A nanobody against a thioredoxin family protein

The target is a thioredoxin family protein from Ignavibacteria, possibly a single domain of it. The site takes in its last helix and chain end, together with a neighbouring loop and nearby strand residues.

Target sequence: MYFNISSHQDYSKFISENKFAVVYFSSDDCNVCKVFRPKLAEFLEKNYPSFKLAYLNTEVLKEIAAQLNVFTIPTILFFIDGKEQIRKARFVNFLELHEELERIFNLV

Starting nanobody: QVQLVESGGGLVRTGGSLRLSCAASGSIVSIKYAKWYRQAPGLQREWIATIYRRGSVGYASSVEGRFTGSRENEETVYLYLNNLEPEDTAVYYCEVTVNDGYESYWGQGTQVTVSS

Structure prediction before any mutation:
Amino acid sequence: MYFNISSHQDYSKFISENKFAVVYFSSDDCNVCKVFRPKLAEFLEKNYPSFKLAYLNTEVLKEIAAQLNVFTIPTILFFIDGKEQIRKARFVNFLELHEELERIFNLV
Amino acid sequence: QVQLVESGGGLVRTGGSLRLSCAASGSIVSIKYAKWYRQAPGLQREWIATIYRRGSVGYASSVEGRFTGSRENEETVYLYLNNLEPEDTAVYYCEVTVNDGYESYWGQGTQVTVSS
């Protein structure tokens, strides 16, 4: 299930309420983003179900994207306790992502 | 050889509580993380909680606020089931990853039945 971030309040609440949070930065006219979105959701559901996944449209929430230095789409930010831990932009190697997440989860 | 045993299931009335246990045994065993799942008759298995090496816990939305995971020690984790409802009736399974490996081990499951 995807959470849709449609306001600054939605973003702040999502990050503060979810210990393990993922924000997927995209837009409605990004065909690559649309293809990748279900693959990311499946990867998280299968391997890291503790992460809550949210979608953020950068054309709607430009200030948030700028504040987080999100300059390309798709971009995926992983947060633990509100702190950014992993940033992936454009292309994602799921094997490499899996290895990075495994190292982080040894510390939590 | 790593062996994993779930326990603590049973019959309880609506509003009741249970404590499930997941214990790993073997030579030099330390649970890296433990995932709790449940499966009701005729439904697909549902992830409900993950307990991590240092004691952090992630929950599915369906159980958040009612279920609490905790780590007892390197070899044992608990899942406290509070305010149980008939829809929580299922076989509860624990899947663990041990030490610094990636291999997972499953227990046999423990039945939880919540009556009206």

Numbering runs sequentially along each chain, not by an antibody scheme. All structures and outcomes here are computed predictions, and none is a measurement.

At the start, the binder's CDR1 meets target E102 through a salt bridge from K32 and a hydrogen bond from Y33, while its K35 bonds to the backbone of target N47. Framework W47 rests on target P49 and S50. CDR2 covers a largely hydrophobic patch around target F20, F105 and the terminal V108, and Y102 in CDR3 lies against target H98 and E102. Each variant is compared with its parent, the best design up to that point.

The first variant makes three mutations: A to T at position 34 in CDR1, and Y to F at position 52 and S to T at position 56 in CDR2. A34 has no lasting contact, Y52 lies against target F20, S50, F105 and V108 and hydrogen bonds to S50, and S56 touches V108. Predicted binding is greatly improved, and this becomes the parent. F52 keeps the hydrophobic contacts without S50, while T56 reaches target K19 and F20 and bonds to the V108 backbone through both side chain and main chain. T34 stays out of contact. Binder K32 gains a bond to the target E102 backbone, and binder R53 loses one to target N106. A snugger CDR2 is a plausible cause, though no mutation can be credited alone.

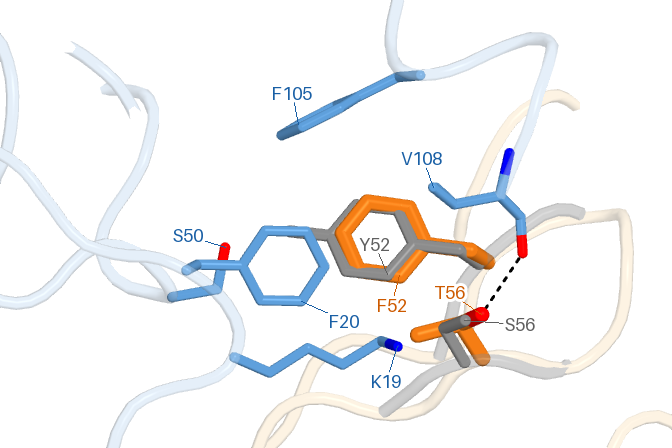
Y to F at position 52 and S to T at position 56, old side chains gray and new ones orange, with target K19, F20, S50, F105 and V108 in blue. Dashes in these pictures mark polar contacts in a single prediction; a bond that most other predictions lack is treated as absent in the text.

Next come F to Y at position 52, R to E at position 54 and Y to F at position 102. In the parent, F52 sits on the hydrophobic patch, R54 in CDR2 on target L107 and V108, and Y102 on target H98. The variant comes out far behind in the prediction. The model cannot place it reliably, leaving no contacts to interpret, though an acid near the target's terminal carboxylate could be unfavourable.

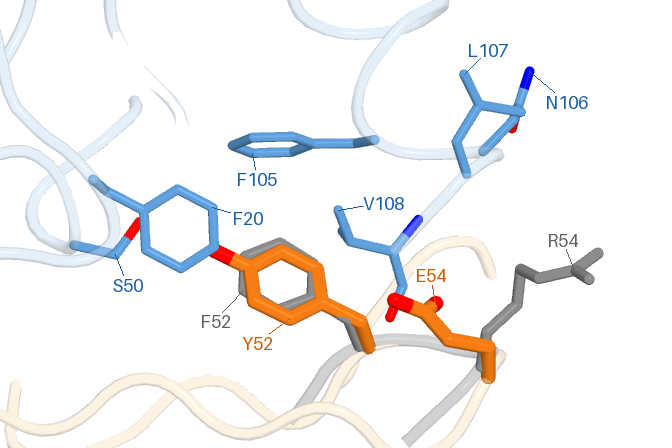
F to Y at position 52 and R to E at position 54, overlaid on the parent complex near target F20, F105, L107 and V108.

In CDR1, K to P at position 32 is paired with Y to R at position 33. Both old residues bond to target E102, with K32 also reaching N106 and Y33 touching F105. Predicted binding is reduced. R33 forms a salt bridge to E102 and still meets F105, but proline only grazes the target, so the arginine apparently cannot replace what the original pair supplies.

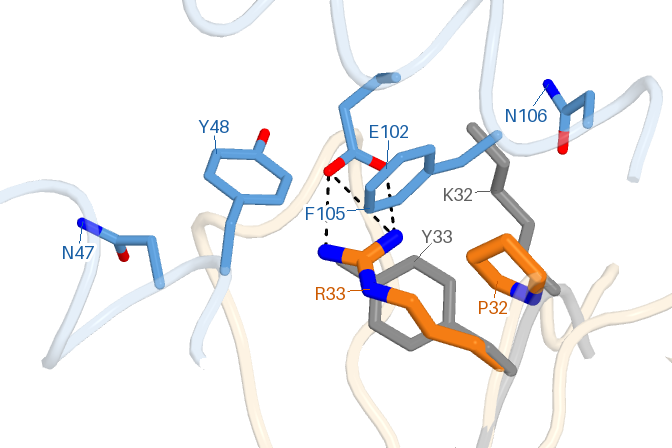
K to P at position 32 and Y to R at position 33, with target E102, F105 and N106.

D to H at position 100 changes a CDR3 residue that just brushes target E102. The predicted effect is negative. Histidine makes only glancing contact with target H98 and E102, which does not explain the loss.

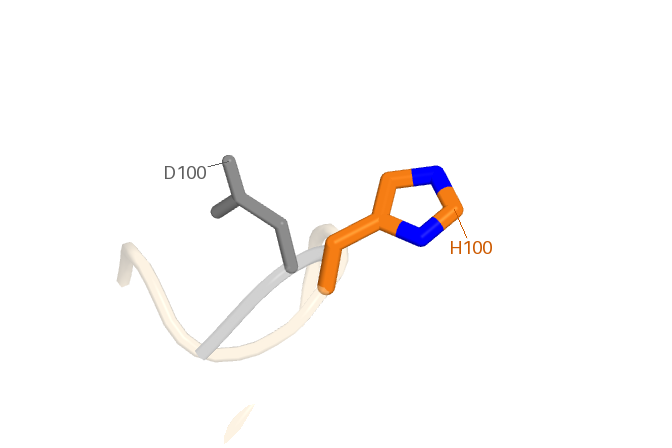
D to H at position 100, with no target residue near enough to draw.

The same peripheral aspartate is then changed from D to L at position 100. This is expected to reduce affinity sharply. Leucine hardly reaches target E102 either, so the cause may lie in the aspartate's influence on loop shape.

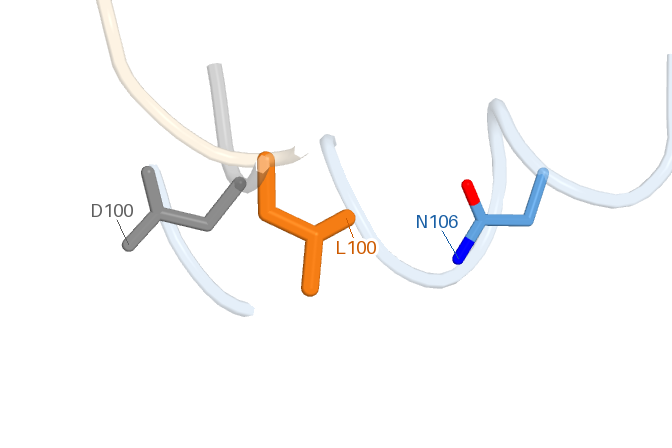
D to L at position 100, with target N106.

S to F at position 30 comes with Y to R at position 33. S30, in CDR1, is off the interface, whereas Y33 contacts target E102 and F105. By the model, this variant is less likely to bind. F30 finds no partner, and although R33 again pairs with E102, binder K32 loses its bond to that residue's backbone. An added salt bridge need not make a better interface.

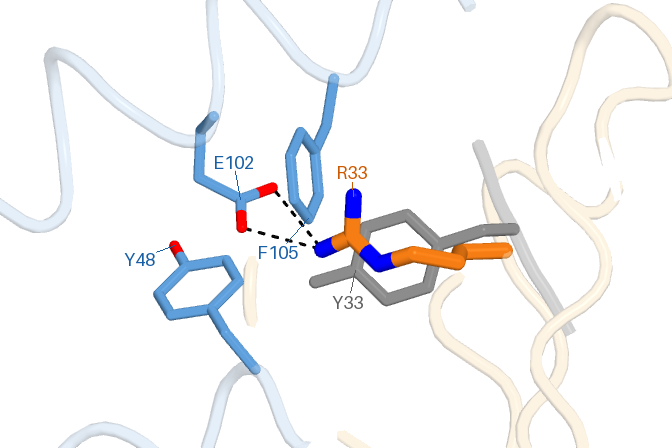
Y to R at position 33, with target Y48, E102 and F105.

Another variant combines R to Y at position 54, D to E at position 100 and Y to F at position 102. R54 lies on target L107 and V108, D100 skims target E102, and Y102 leans on target H98. Predicted binding is much reduced. No dependable arrangement of the complex emerges, and the three effects cannot be separated.

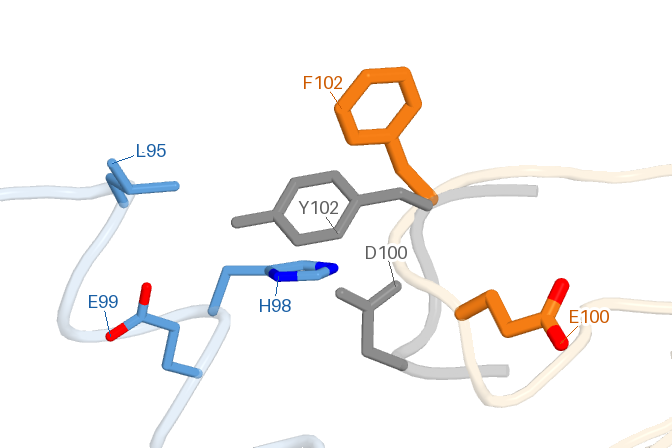
D to E at position 100 and Y to F at position 102, overlaid on the parent complex near target L95, H98 and E99.

T to G at position 97 alters a CDR3 residue with no persistent target contact. The predicted effect is strongly negative. The model no longer settles on a binding mode, perhaps because glycine loosens the base of the loop.

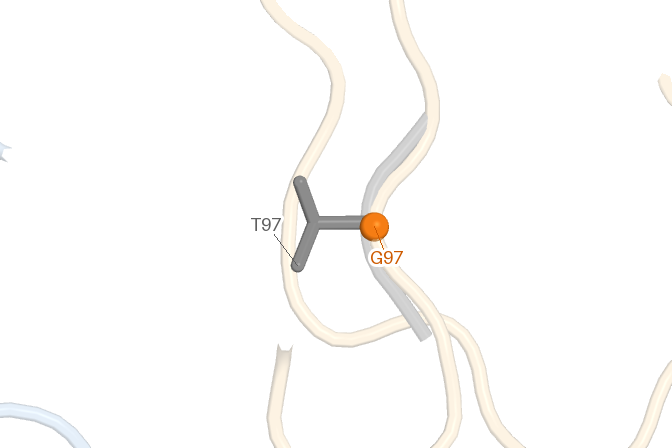
T to G at position 97, overlaid on the parent complex, with no target residue in drawing range.

G to A at position 58 alters a CDR2 residue that also lacks a persistent contact. The variant comes out ahead in the prediction and becomes the parent. The new methyl group meets target F20, probably extending the hydrophobic contact, and alanine may also steady the backbone.

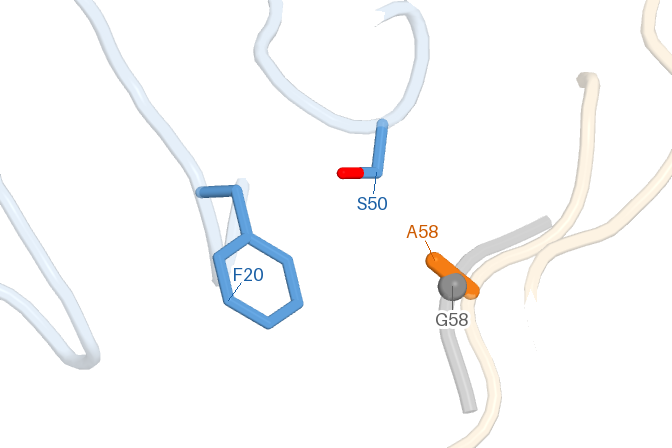
G to A at position 58, with target F20 and S50.

Y to H at position 33 replaces the ring that bonds to target E102 and lies against both E102 and F105. Predicted binding is reduced. Histidine keeps the hydrogen bond but not the packing, and binder K32 loses its E102 backbone bond and a contact with F105. The tyrosine seems to offer more than a hydrogen bond donor.

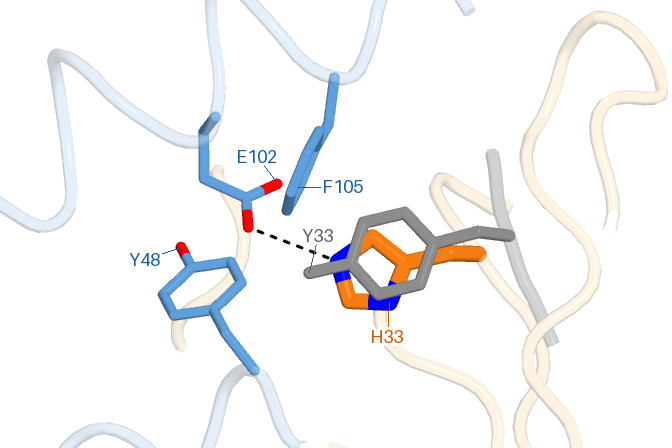
Y to H at position 33, with target Y48, E102 and F105.

Y to S at position 33, T to E at position 97 and Y to I at position 102 are tried together. Here Y33 holds target E102 and F105, T97 brushes E102, and binder Y102 touches target H98 and E99. The model makes this variant far less likely to bind. S33 and I102 fall out of contact, binder K32 and K35 lose their bonds to the target backbone, and E97 sits close to target E102. Lost packing and charge repulsion probably both contribute.

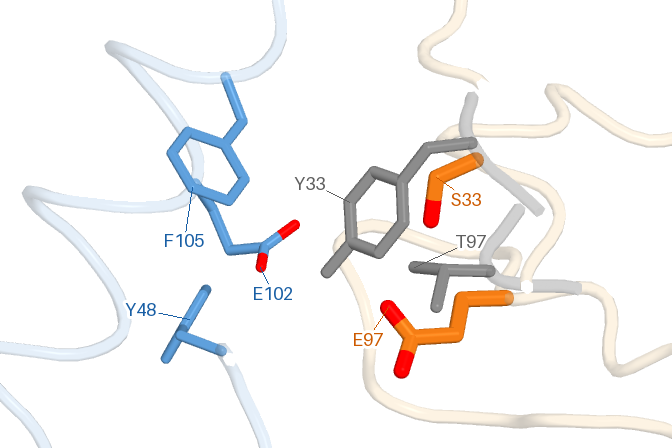
Y to S at position 33 and T to E at position 97, with target Y48, E102 and F105.

V to I at position 29 accompanies T to M at position 97. V29, in CDR1, has no regular target partner, and T97 only skims target E102. Predicted binding is improved, and both mutations pass into the parent. Neither new residue holds a target contact, and binder K32 and K35 lose packing against target F105 and P49, respectively. The contacts do not explain the gain, which might reflect better support of the loops.

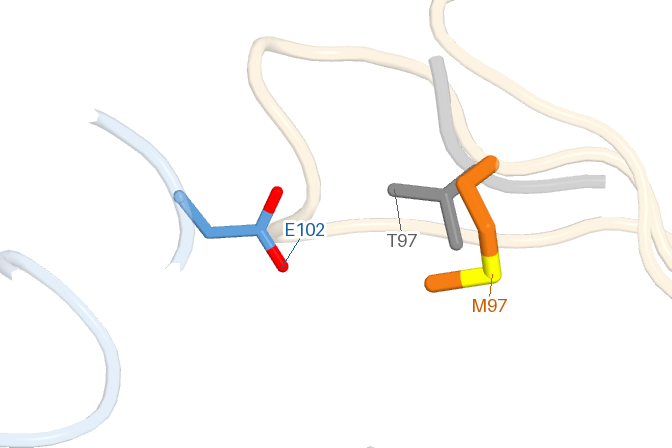
T to M at position 97, with target E102.

The next pair is T to A at position 56 and Y to T at position 102. T56 touches target K19, F20 and V108, and Y102 rests on target H98. The predicted effect is negative. A56 retains the main-chain bond and packing with V108 but gives up the side-chain bond, K19 and F20, while T102 scarcely reaches H98. Binder R54 loses its V108 backbone bond, and the bond to H98 shifts from binder G101 to D100. Either smaller side chain could be responsible.

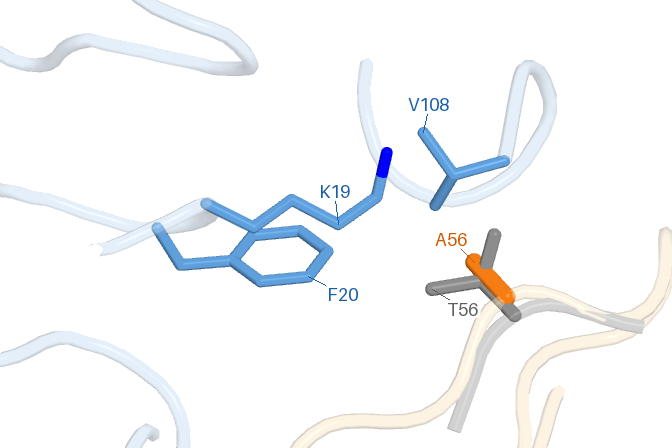
T to A at position 56, with target K19, F20 and V108.

F to M at position 52 changes the residue nestled among target F20, F105 and V108. It is expected to reduce affinity substantially. Methionine touches the same residues, but binder K32 loses its salt bridge and backbone bond to target E102. The rigid ring may help hold the binder where CDR1 can engage.

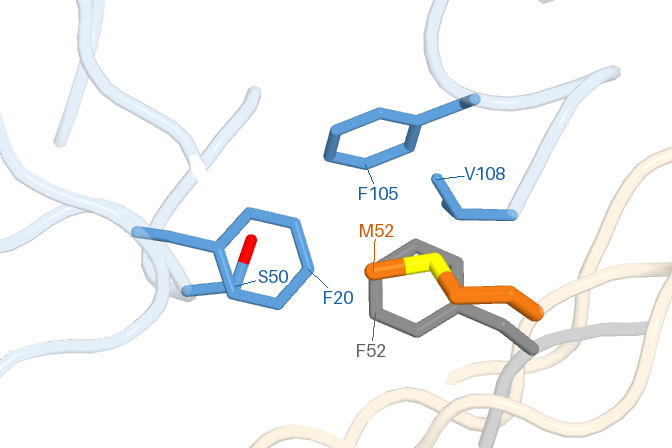
F to M at position 52, with target F20, S50, F105 and V108.

R to H at position 54 replaces an arginine that now lies on target V108 and shares a main-chain hydrogen bond with it. The variant falls far behind in the prediction. Histidine keeps both contacts and adds a bond to the target N106 backbone, although binder G101 loses its bond to target H98. The local contacts explain little, so arginine's positive charge near the target's chain end may matter.

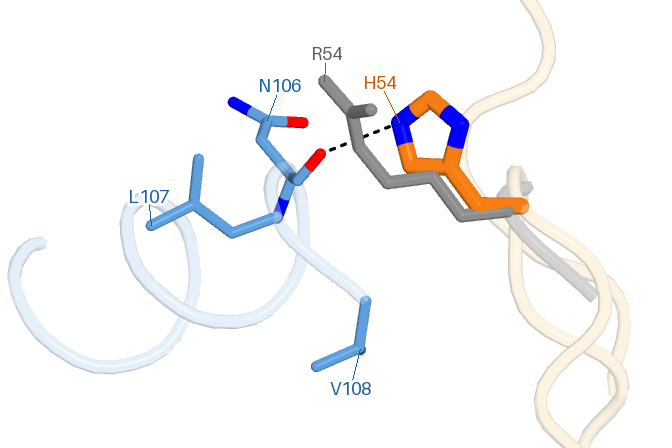
R to H at position 54, with target N106, L107 and V108.

F to W at position 52 is combined with T to V at position 56. Both old residues sit on the hydrophobic patch, and T56 also bonds to target V108. Predicted binding is greatly reduced. The placement is too uncertain to read contacts from, but tryptophan may be too bulky, and valine lacks threonine's hydroxyl.

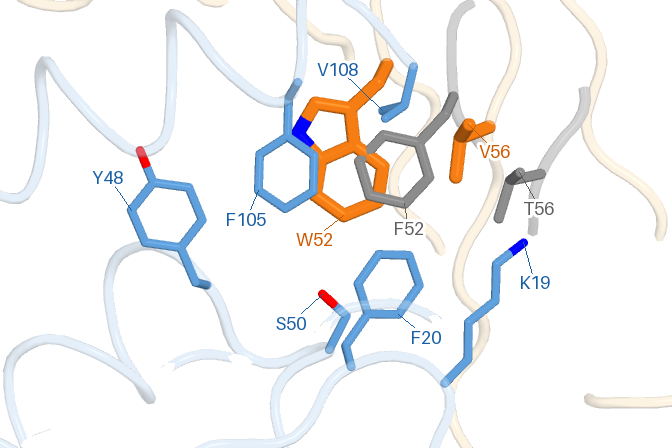
F to W at position 52 and T to V at position 56, with target K19, F20, F105 and V108.

K to Y at position 32 and Y to H at position 33 change both side chains that grip target E102. The predicted effect is strongly negative. H33 bonds to E102 and touches target F105, but Y32 merely rests against target N106. Losing the lysine's salt bridge probably adds to the cost seen with histidine alone.

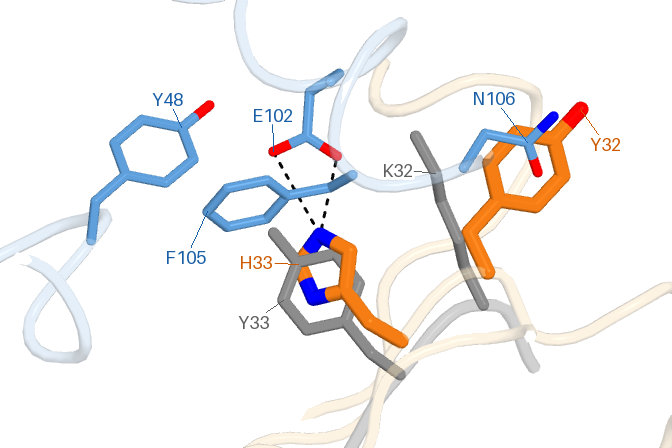
K to Y at position 32 and Y to H at position 33, with target Y48, E102, F105 and N106.

Y to K at position 33 again replaces the ring against target E102 and F105. By the model, binding is much less likely. Lysine forms a salt bridge with E102 but loses the packing. Binder K35 and R53 gain contacts while K32, A58 and G101 lose some, suggesting a shifted interface in which charge does not substitute for the ring.

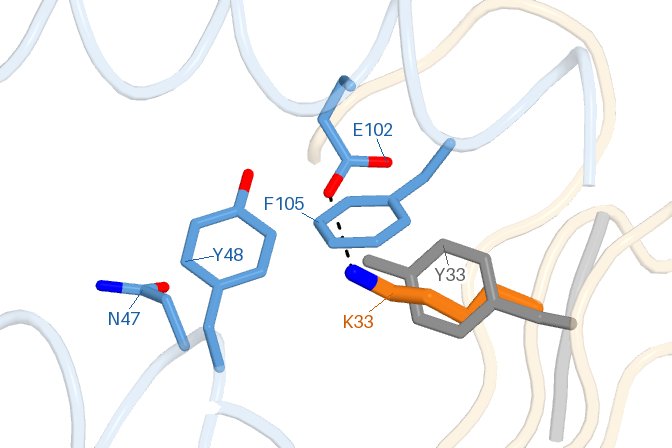
Y to K at position 33, with target N47, Y48, E102 and F105.

R to E at position 54, this time alone, reverses the charge of the residue lying on target V108. Predicted binding is severely reduced. The model finds no convincing placement. Repulsion from the target's terminal carboxylate is plausible, and a preference for positive charge would fit the histidine and tyrosine variants too.

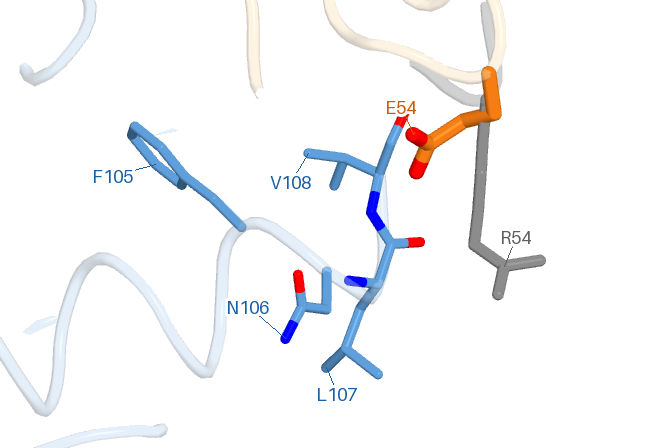
R to E at position 54, overlaid on the parent complex near target F105, N106, L107 and V108.

The best design comes out far ahead of the start in the prediction, with a confidently modelled interface. It carries V to I at position 29, A to T at position 34, Y to F at position 52, S to T at position 56, G to A at position 58 and T to M at position 97.

Final nanobody: QVQLVESGGGLVRTGGSLRLSCAASGSIISIKYTKWYRQAPGLQREWIATIFRRGTVAYASSVEGRFTGSRENEETVYLYLNNLEPEDTAVYYCEVMVNDGYESYWGQGTQVTVSS

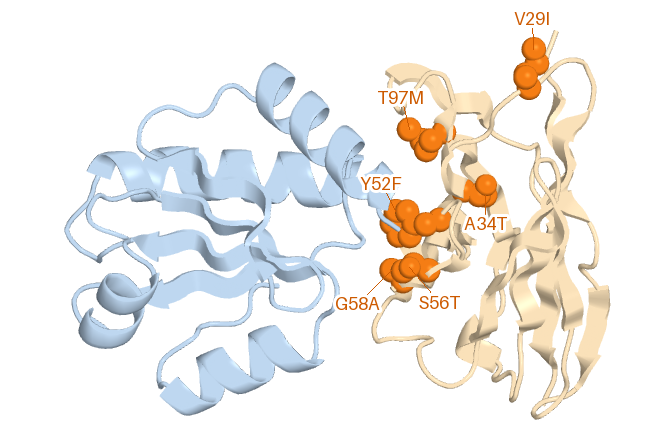
The whole final complex, target pale blue and binder pale orange, with side chains that differ from the start as orange spheres.

The predictions favour a binder that holds the target's hydrophobic patch and its E102 together. On the patch formed by target F20, F105 and V108, they favour phenylalanine at binder position 52, threonine at 56 to pack and bond to the V108 backbone, alanine at 58 against F20, and a positive arginine at 54 beside the chain end. At target E102, they favour lysine at binder position 32 for the salt bridge and tyrosine at 33 for both hydrogen bonding and packing. Around these, binder K35 and W47 meet target N47, P49 and S50, while binder G101 and the aromatic Y102 meet target H98.

The predictions argue against a flexible or larger side chain at binder position 52, trading the ring at 33 for a charge, and placing acids at 54 or, less certainly, 97. Binder positions with little contact matter too: aspartate is preferred at 100, glycine is disfavoured at 97, and methionine there is favoured in company with isoleucine at 29.